Mutating a nanobody against an Arthrobacter winged helix-turn-helix protein

The binder covered two helical stretches and an adjoining loop on a winged helix-turn-helix domain-containing protein from an unclassified Arthrobacter. This surface combined positively charged arginines with leucines and serines.

The target sequence: MNRTRTRILRVLLLEGPATCPELSSKLLLSLSATRRHLNLMASVGLIECVPARRFRASPEKVRGEAEAISAAYLGGVMPPVCPVTTE

The starting nanobody: QVQLQESGGGLVQAGGSLRLSCAASGNTFGIGTMGWYRQAPGKEREFVAGIDGGDTDYADSVKGRFTISRDNAKNTVYLQMNSLKPEDTAVYYCAAHDELILRNYWGQGTQVTVSS

Structure prediction before any mutation:
């Protein structure tokens, strides 16, 4: 799993749902880099969008996803259902 | 537990260069990402550049003009700013993320002023 995506998961699991700008600020990343990671993680089901444009980790998907990500890296990525915002 | 000390700010003419430094001291064991933010008067603080283990990340507005680097032996991060423009005028803040306790530390800021 990508190191940055692991850090995003840690924040969401330990501190609860957050917006893209909050994650960007927390992890000292650009908004564009953060958005790219969130879009990929949402498309594979590691996170989901909740009210107020926040994202939360999906605990059951997180447990199994280390194996699934390595197997599914070749496949296409579906867009997220919930829009990612800069605000 | 972590103190960040910026230096290198000042006044420079448009097209000029400055190099900012930020030294980290204290309990730096968990520090992974370090970076620079800036805040112009009346604007929100914005990301400028970040570095983690040799991986770099830049805001679109500075890409190609600014270079972030890090000396791990000195726990010091640098921002080389070239081709400076008046819109780069801001207070520049150093930041560090401690991955073990999920905490950010900030310096006091250093003023960069670019005159035309």
């Amino acid at each position: 799993m990508n190191r940055t995506r692991t850090r995003i998961l840690r924040v969401l699991l330990l501190e609860g749902p957050a917006t893209c700008p909050e994650l960007s600020s927390k992890l000292l990343l650009s908004l564009s880099a953060t958005r790219r990671h969130l879009n990929l993680m949402a498309s594979v089901g590691l996170i989901e969008c909740v009210p107020a444009r926040r994202f939360r980790a999906s605990p059951e998907k997180v447990r199994g996803e280390a194996e699934a990500i390595s197997a599914a890296y070749l496949g296409g990525v579906m867009p997220p259902v919930c829009p990612v915002t800069t605000e | 537990q972590v103190q960040l000390q910026e230096s290198g700010g000042g006044l420079v003419q448009a097209g000029g260069s400055l190099r900012l430094s930020c030294a980290a001291s204290g309990n730096t064991f968990g520090i992974g990402t370090m970076g620079w933010y800036r805040q112009a008067p009346g604007k929100e603080r914005e990301f400028v550049a970040g570095i983690d283990g040799g991986d770099t990340d830049y805001a679109d507005s500075v890409k190609g003009r600014f270079t972030i680097s890090r000396d791990n032996a000195k726990n010091t991060v640098y921002l080389q700013m070239n081709s400076l423009k008046p819109e780069d005028t801001a207070v520049y803040y150093c930041a560090a993320h401690d991955e073990l306790i999920l905490r950010n530390y900030w310096g006091q800021g250093t003023q960069v002023t670019v005159s035309s």

All structures and effects on binding came from computation, not from laboratory tests. Residues were numbered sequentially along each chain, rather than by an antibody scheme. Every mutation was in the binder, whose variable loops are CDR1, CDR2 and CDR3, and each round began from the baseline, the best design so far.

Round 1. T33M+D52N changed CDR1's T33, which hydrogen-bonded to target R7 and lay against target L28, and CDR2's D52, which formed salt bridges with target R3 and R7. Compared with the baseline, the variant showed a large loss of predicted affinity. It could not be placed reliably on the target. Lost polar contacts or methionine's extra length might have been responsible.

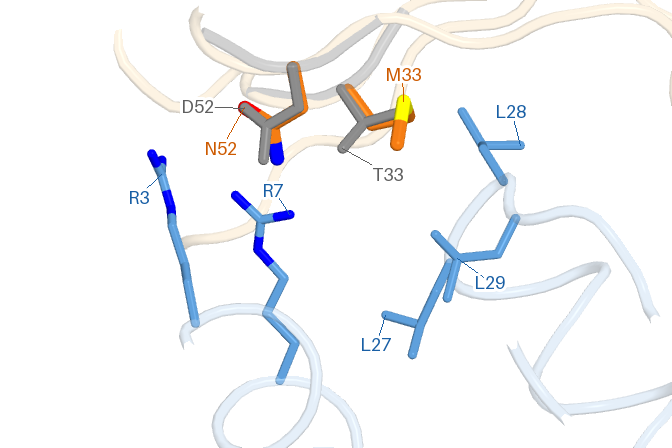
T33M+D52N overlaid on the baseline pose near target R3, R7 and L28, with old side chains gray, new ones orange and target residues blue. Each close-up shows one of several predicted models, with close polar atoms joined by dashes; the text goes by what most predictions agree on, which may be fewer bonds.

Round 2. Y58N replaced a CDR2 tyrosine that only grazed target S30. The modelled grip neither tightened nor loosened appreciably, and the baseline stayed. N58 made no lasting contact, suggesting that the aromatic ring had contributed little.

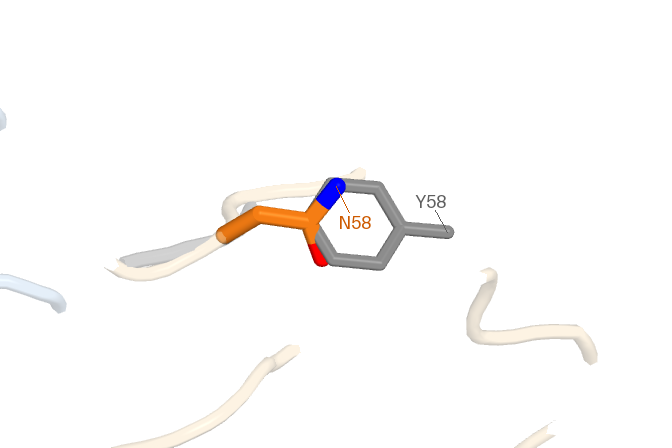
Y58N, with no target residue near enough to draw.

Round 3. D55E+R103T altered CDR2 and CDR3 residues that had no steady contact with the target. The variant was predicted to bind better and became the baseline. E55 brushed target T4, while T103 made no steady contact. Elsewhere, binder E99 gained packing against target R7, and binder T33 lost its packing against target L28. Removing a positive charge may have suited this arginine-rich surface, but neither mutation was tested alone.

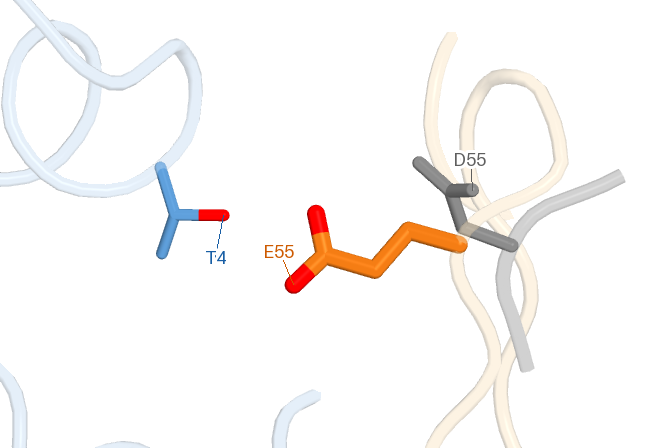
D55E beside target T4.

Round 4. L100R+N104A changed two CDR3 residues. L100 had skimmed target R10, while N104 hydrogen-bonded to the backbone of target S25 and K26 and rested on target L28. Predicted binding was judged worse, and the pair was dropped. No dependable pose emerged. Alanine cannot make asparagine's side-chain hydrogen bonds, and the new arginine might have repelled target R10.

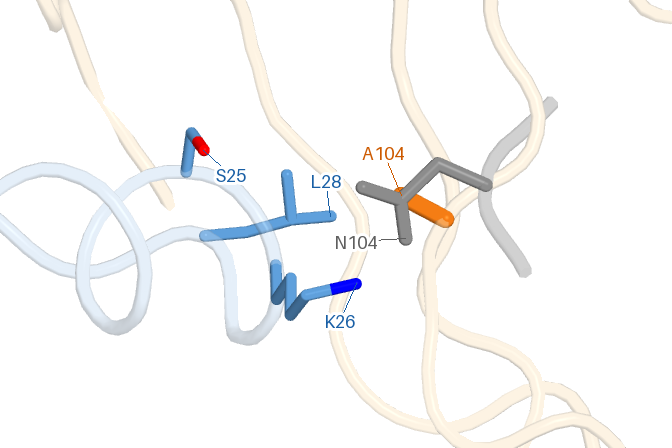
N104A near target S25, K26 and L28.

Round 5. T33L+A96G replaced the threonine bonded to target R7 and a CDR3 alanine in slight contact with target L28. Computed affinity fell relative to the baseline. The variant's position was uncertain, so the reasons were tentative: leucine might have fitted poorly, or glycine might have made CDR3 too flexible.

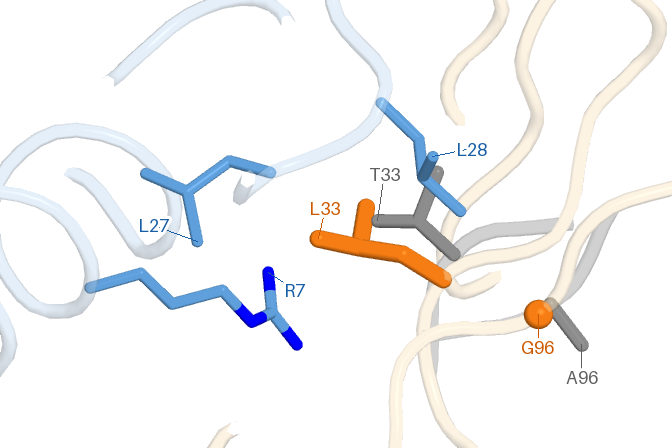
T33L+A96G near target R7, L27 and L28.

Round 6. D52Y+N104P removed the aspartate paired with target R3 and R7 and the asparagine that held the backbone of target S25 and K26. The predicted grip loosened greatly, and no convincing complex formed. Tyrosine added bulk beside the arginines, while proline constrained the backbone and offered no hydrogen-bond donor; either could have disrupted the fit.

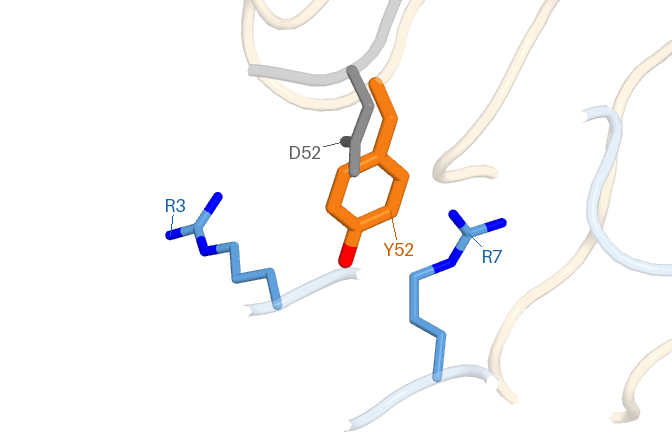
D52Y beside target R3 and R7.

Round 7. A95F enlarged an alanine at the base of CDR3 that sat against target L28. The variant was expected to bind far worse, and it had no reliable pose. Because this mutation came alone, the loss belonged to position 95. Phenylalanine is hydrophobic like leucine, but its ring probably took up space that target L28 needed.

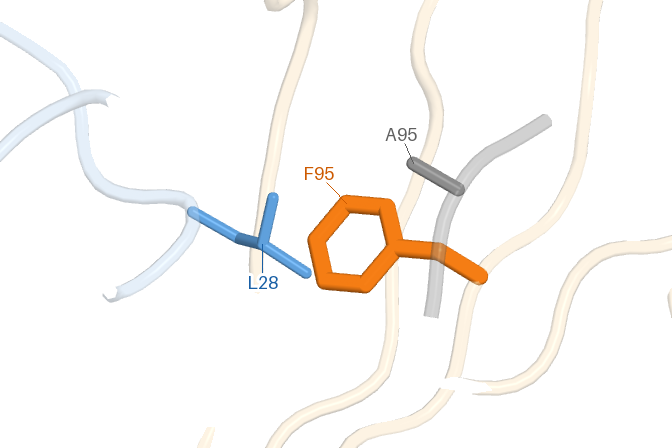
A95F beside target L28.

Round 8. D52E+A95T+N104S changed the partner of target R3 and R7, the alanine against target L28, and the asparagine bonded to target S25 and K26. Modelled binding was judged far worse than the baseline's, with no settled placement. Each substitution looked conservative, but each changed a side chain's reach or bulk, which can matter in a close fit.

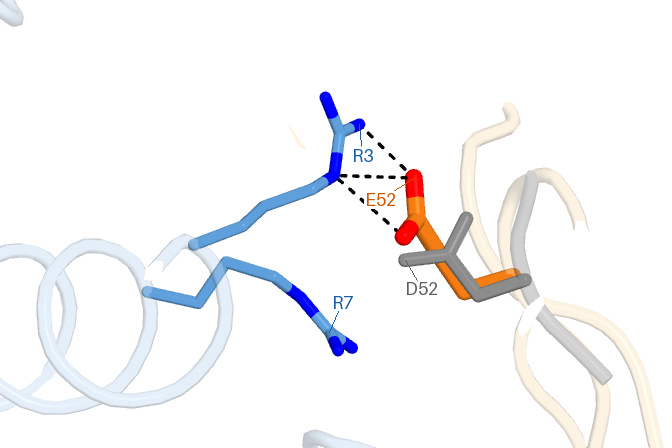
D52E beside target R3 and R7.

Round 9. T33I replaced the threonine whose hydroxyl could bond to target R7. The variant gained predicted affinity and became the baseline. I33 packed against target R7, L27 and L28, although binder E99 lost its packing on target R7. Isoleucine, like threonine, branches at the first side-chain carbon, so it plausibly kept a suitable shape while trading a hydrogen bond for nonpolar contact.

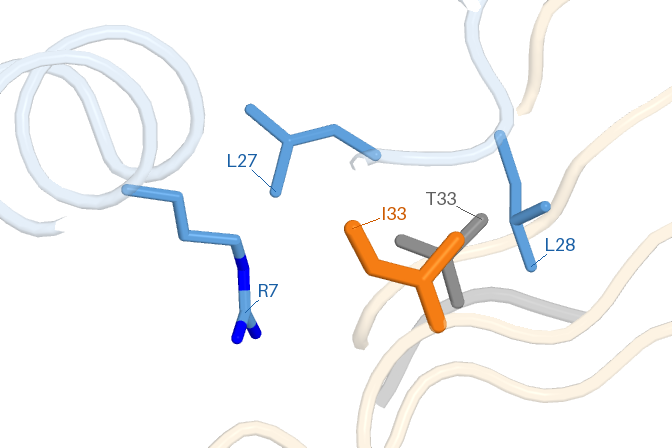
T33I among target R7, L27 and L28.

Round 10. G53E added a side chain to a CDR2 glycine that lightly touched target R3. The computed grip stayed about the same, and the mutation was not kept. E53 did pack against target R3 and form a salt bridge with it. The cost of shedding water and immobilizing two flexible side chains may have cancelled that benefit.

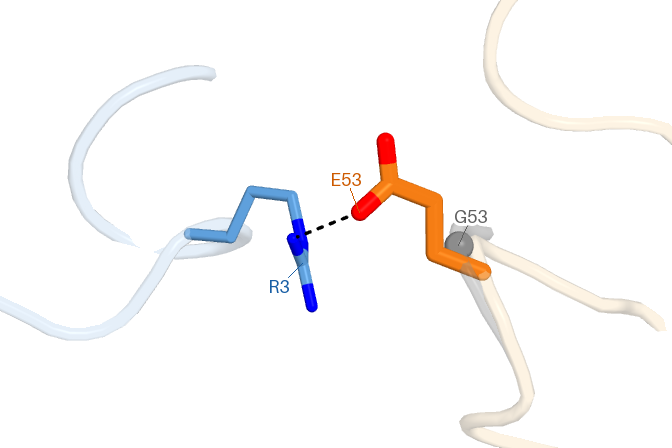
G53E beside target R3.

Round 11. G50Y+L100V+L102M changed a CDR2 glycine grazing target L28, the leucine grazing target R10, and CDR3's L102, which packed on target L14 and E15 and bonded through its backbone to target K26. The variant was predicted to bind far worse. Its pose was unresolved. Tyrosine might have crowded target L28, though the three effects could not be separated.

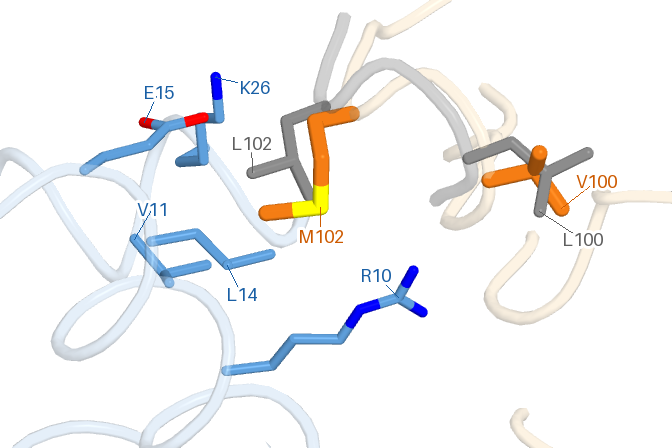
L102M and L100V near target R10, L14, E15 and K26.

Round 12. I33L+E99Q+L102K altered the isoleucine against target R7, L27 and L28, the leucine against target L14 and E15, and CDR3's E99, which made a salt bridge to target R7 and a backbone hydrogen bond to target R10. Predicted binding was judged much worse, and no trustworthy pose was found. The variant lost a negative charge and gained a positive one, probably a poor match for the arginines. Leucine at 33 also appeared in a loss again, though never alone.

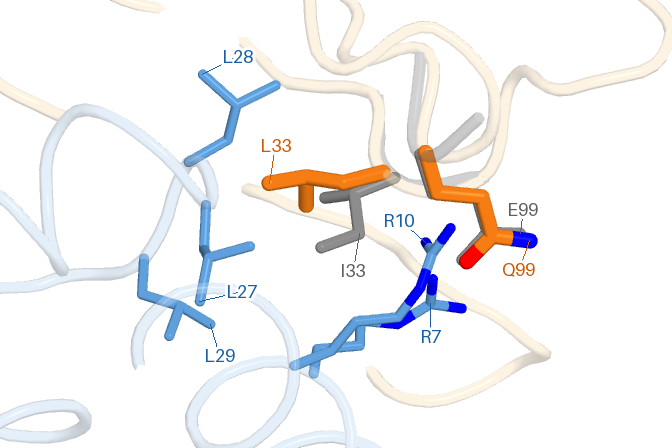
I33L and E99Q overlaid on the baseline pose near target R7, R10, L27 and L28.

Round 13. L100V shortened the leucine at the edge of target R10. Modelled affinity was essentially unchanged, so the baseline stood. V100 touched target R10 just as lightly, and binder D57 gained packing on target S30. This tolerance suggested that round 11's loss came from G50Y, L102M or the combination.

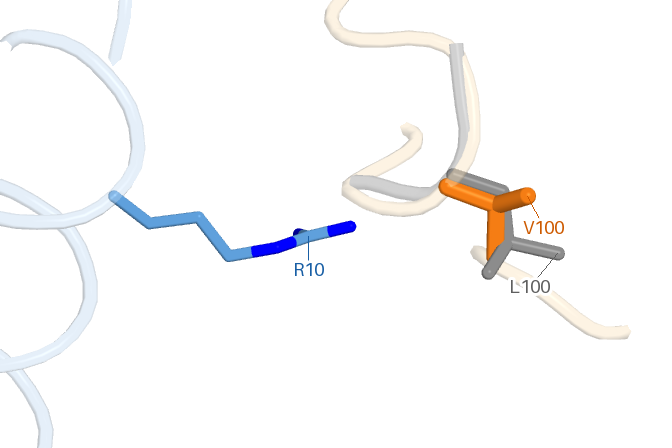
L100V beside target R10.

Round 14. G30N+I33T+D52N changed a CDR1 glycine without steady target contact, the isoleucine against target R7, L27 and L28, and the aspartate bridging target R3 and R7. The predicted grip tightened, and this became the baseline. N30 had no steady contact, T33 bonded to target R7 and packed on target L28, and N52 only brushed the two arginines. Binder D57 gained packing on target S30, E99 gained packing on target R7, and L100 gained a backbone hydrogen bond to target R10. These adjustments might have offset the lost salt bridges, but no mutation could be credited alone. D52's charge was dispensable here, which made T33M the likelier problem in round 1.

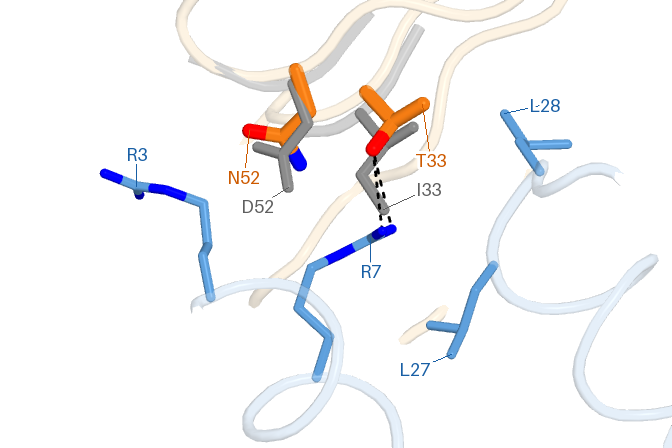
I33T and D52N near target R3, R7, L27 and L28.

Round 15. Y58M+E99A replaced the tyrosine grazing target S30 and the glutamate that packed and paired with target R7 while its backbone bonded to target R10. The variant was expected to bind far worse. M58 made no steady contact, A99 kept only the backbone bond, and binder T33 lost its bond to target R7. Since position 58 had tolerated change in round 2, losing the glutamate was the more likely cause.

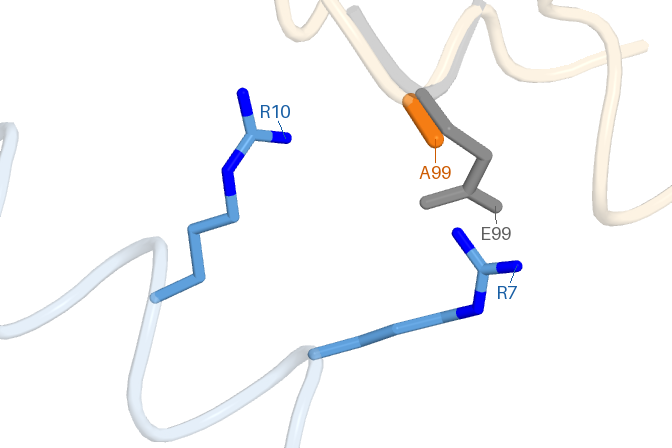
E99A near target R7 and R10.

Round 16. H97P replaced a CDR3 histidine that hydrogen-bonded to the backbone of target K26 and lay against target L27 and L28. Computed binding was judged far worse, and the variant could not be positioned with confidence. Proline probably sacrificed both the bond and the ring's packing, and might also have distorted CDR3.

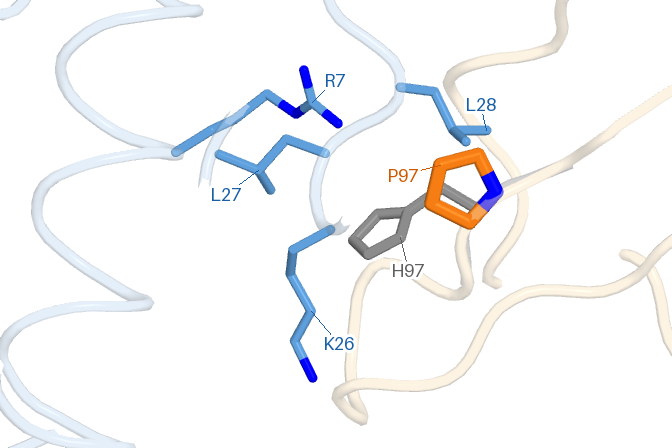
H97P overlaid on the baseline pose near target R7, K26, L27 and L28.

Round 17. A95I+H97N changed the alanine against target L28 and the histidine contacting target K26, L27 and L28. Predicted affinity dropped sharply. Yet both new residues still packed on target L28, N97 bonded to target R7 and the K26 backbone, and binder E99 gained a salt bridge to target R3. Packing was lost between position 97 and target L27, binder Y37 and target L28, and binder E99 and target R7. The new polar contacts apparently did not compensate for a poorer fit around the leucines.

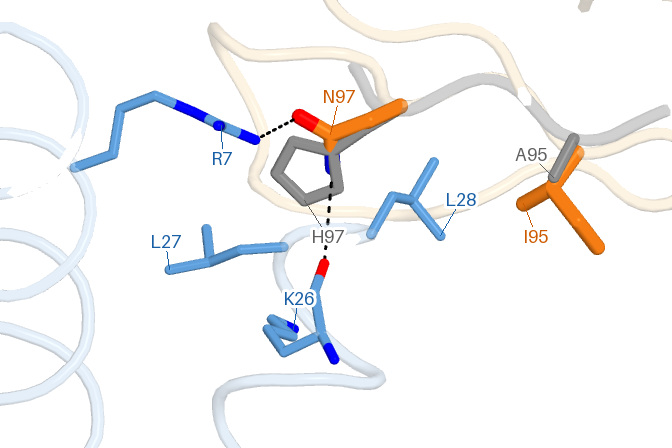
H97N and A95I near target R7, K26, L27 and L28.

Round 18. D57L+H97W+L102W replaced CDR2's D57, which bonded to the side chain and backbone of target S30, the histidine against target K26 through L28, and L102, by then packed on target V11 and E15. The modelled grip loosened greatly, and no credible pose remained. Leucine could not reproduce aspartate's hydrogen bonds, and the tryptophans might have been too bulky.

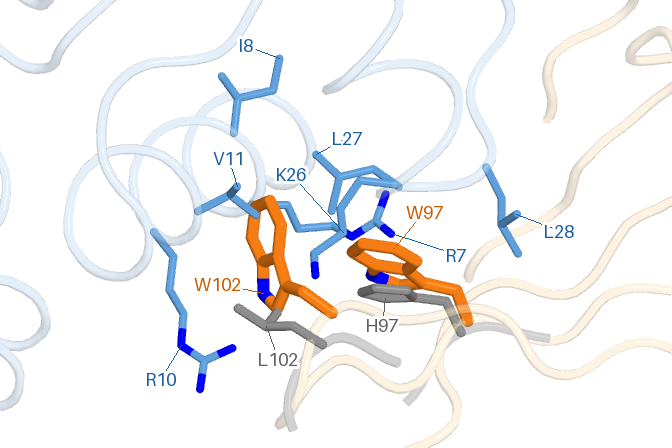
L102W and H97W overlaid on the baseline pose near target R7, R10, V11, K26 and L28.

The best design came from round 14 and carried G30N+D52N+D55E+R103T relative to the start, with position 33 back at threonine. It was predicted to bind far better than the starting nanobody, and its modelled interface was moderately confident.

The final sequence: QVQLQESGGGLVQAGGSLRLSCAASGNTFNIGTMGWYRQAPGKEREFVAGINGGETDYADSVKGRFTISRDNAKNTVYLQMNSLKPEDTAVYYCAAHDELILTNYWGQGTQVTVSS

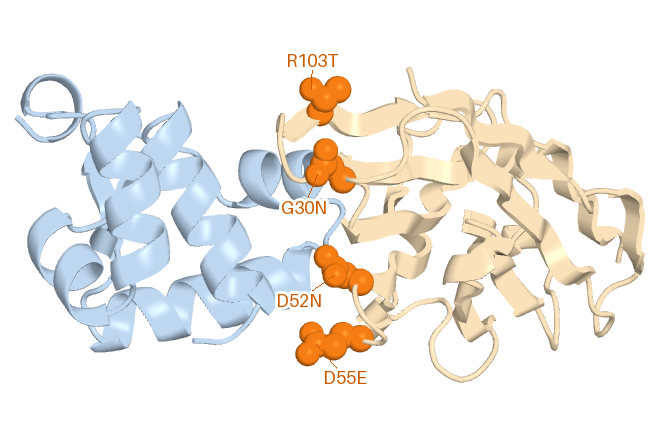
The final complex, with the target pale blue, the binder pale orange and side chains differing from the start as orange spheres.

Overall, the predictions favored a close fit around target L28, supplied by binder framework residues Y37, F47 and W106 together with T33, A95, H97 and N104. Position 95 appeared to need a small side chain and position 97 histidine's combination of packing and hydrogen bonding. Threonine or isoleucine suited position 33.

Around that center, the favored binder kept a negative E99 against target R7, a polar D57 at target S30, N104 bonded to the backbone of target S25 and K26, and a leucine at 102 against the helix bearing target V11 and E15. Support for these came from contacts and combined mutations, so it was less direct. Binder positions 53, 58 and 100 each tolerated a substitution, and position 52 accepted asparagine in the final combination. The predictions argued against bulk near target L28, proline at 97 and, more tentatively, added positive charge in CDR3, and an extra salt bridge did not by itself improve predicted binding.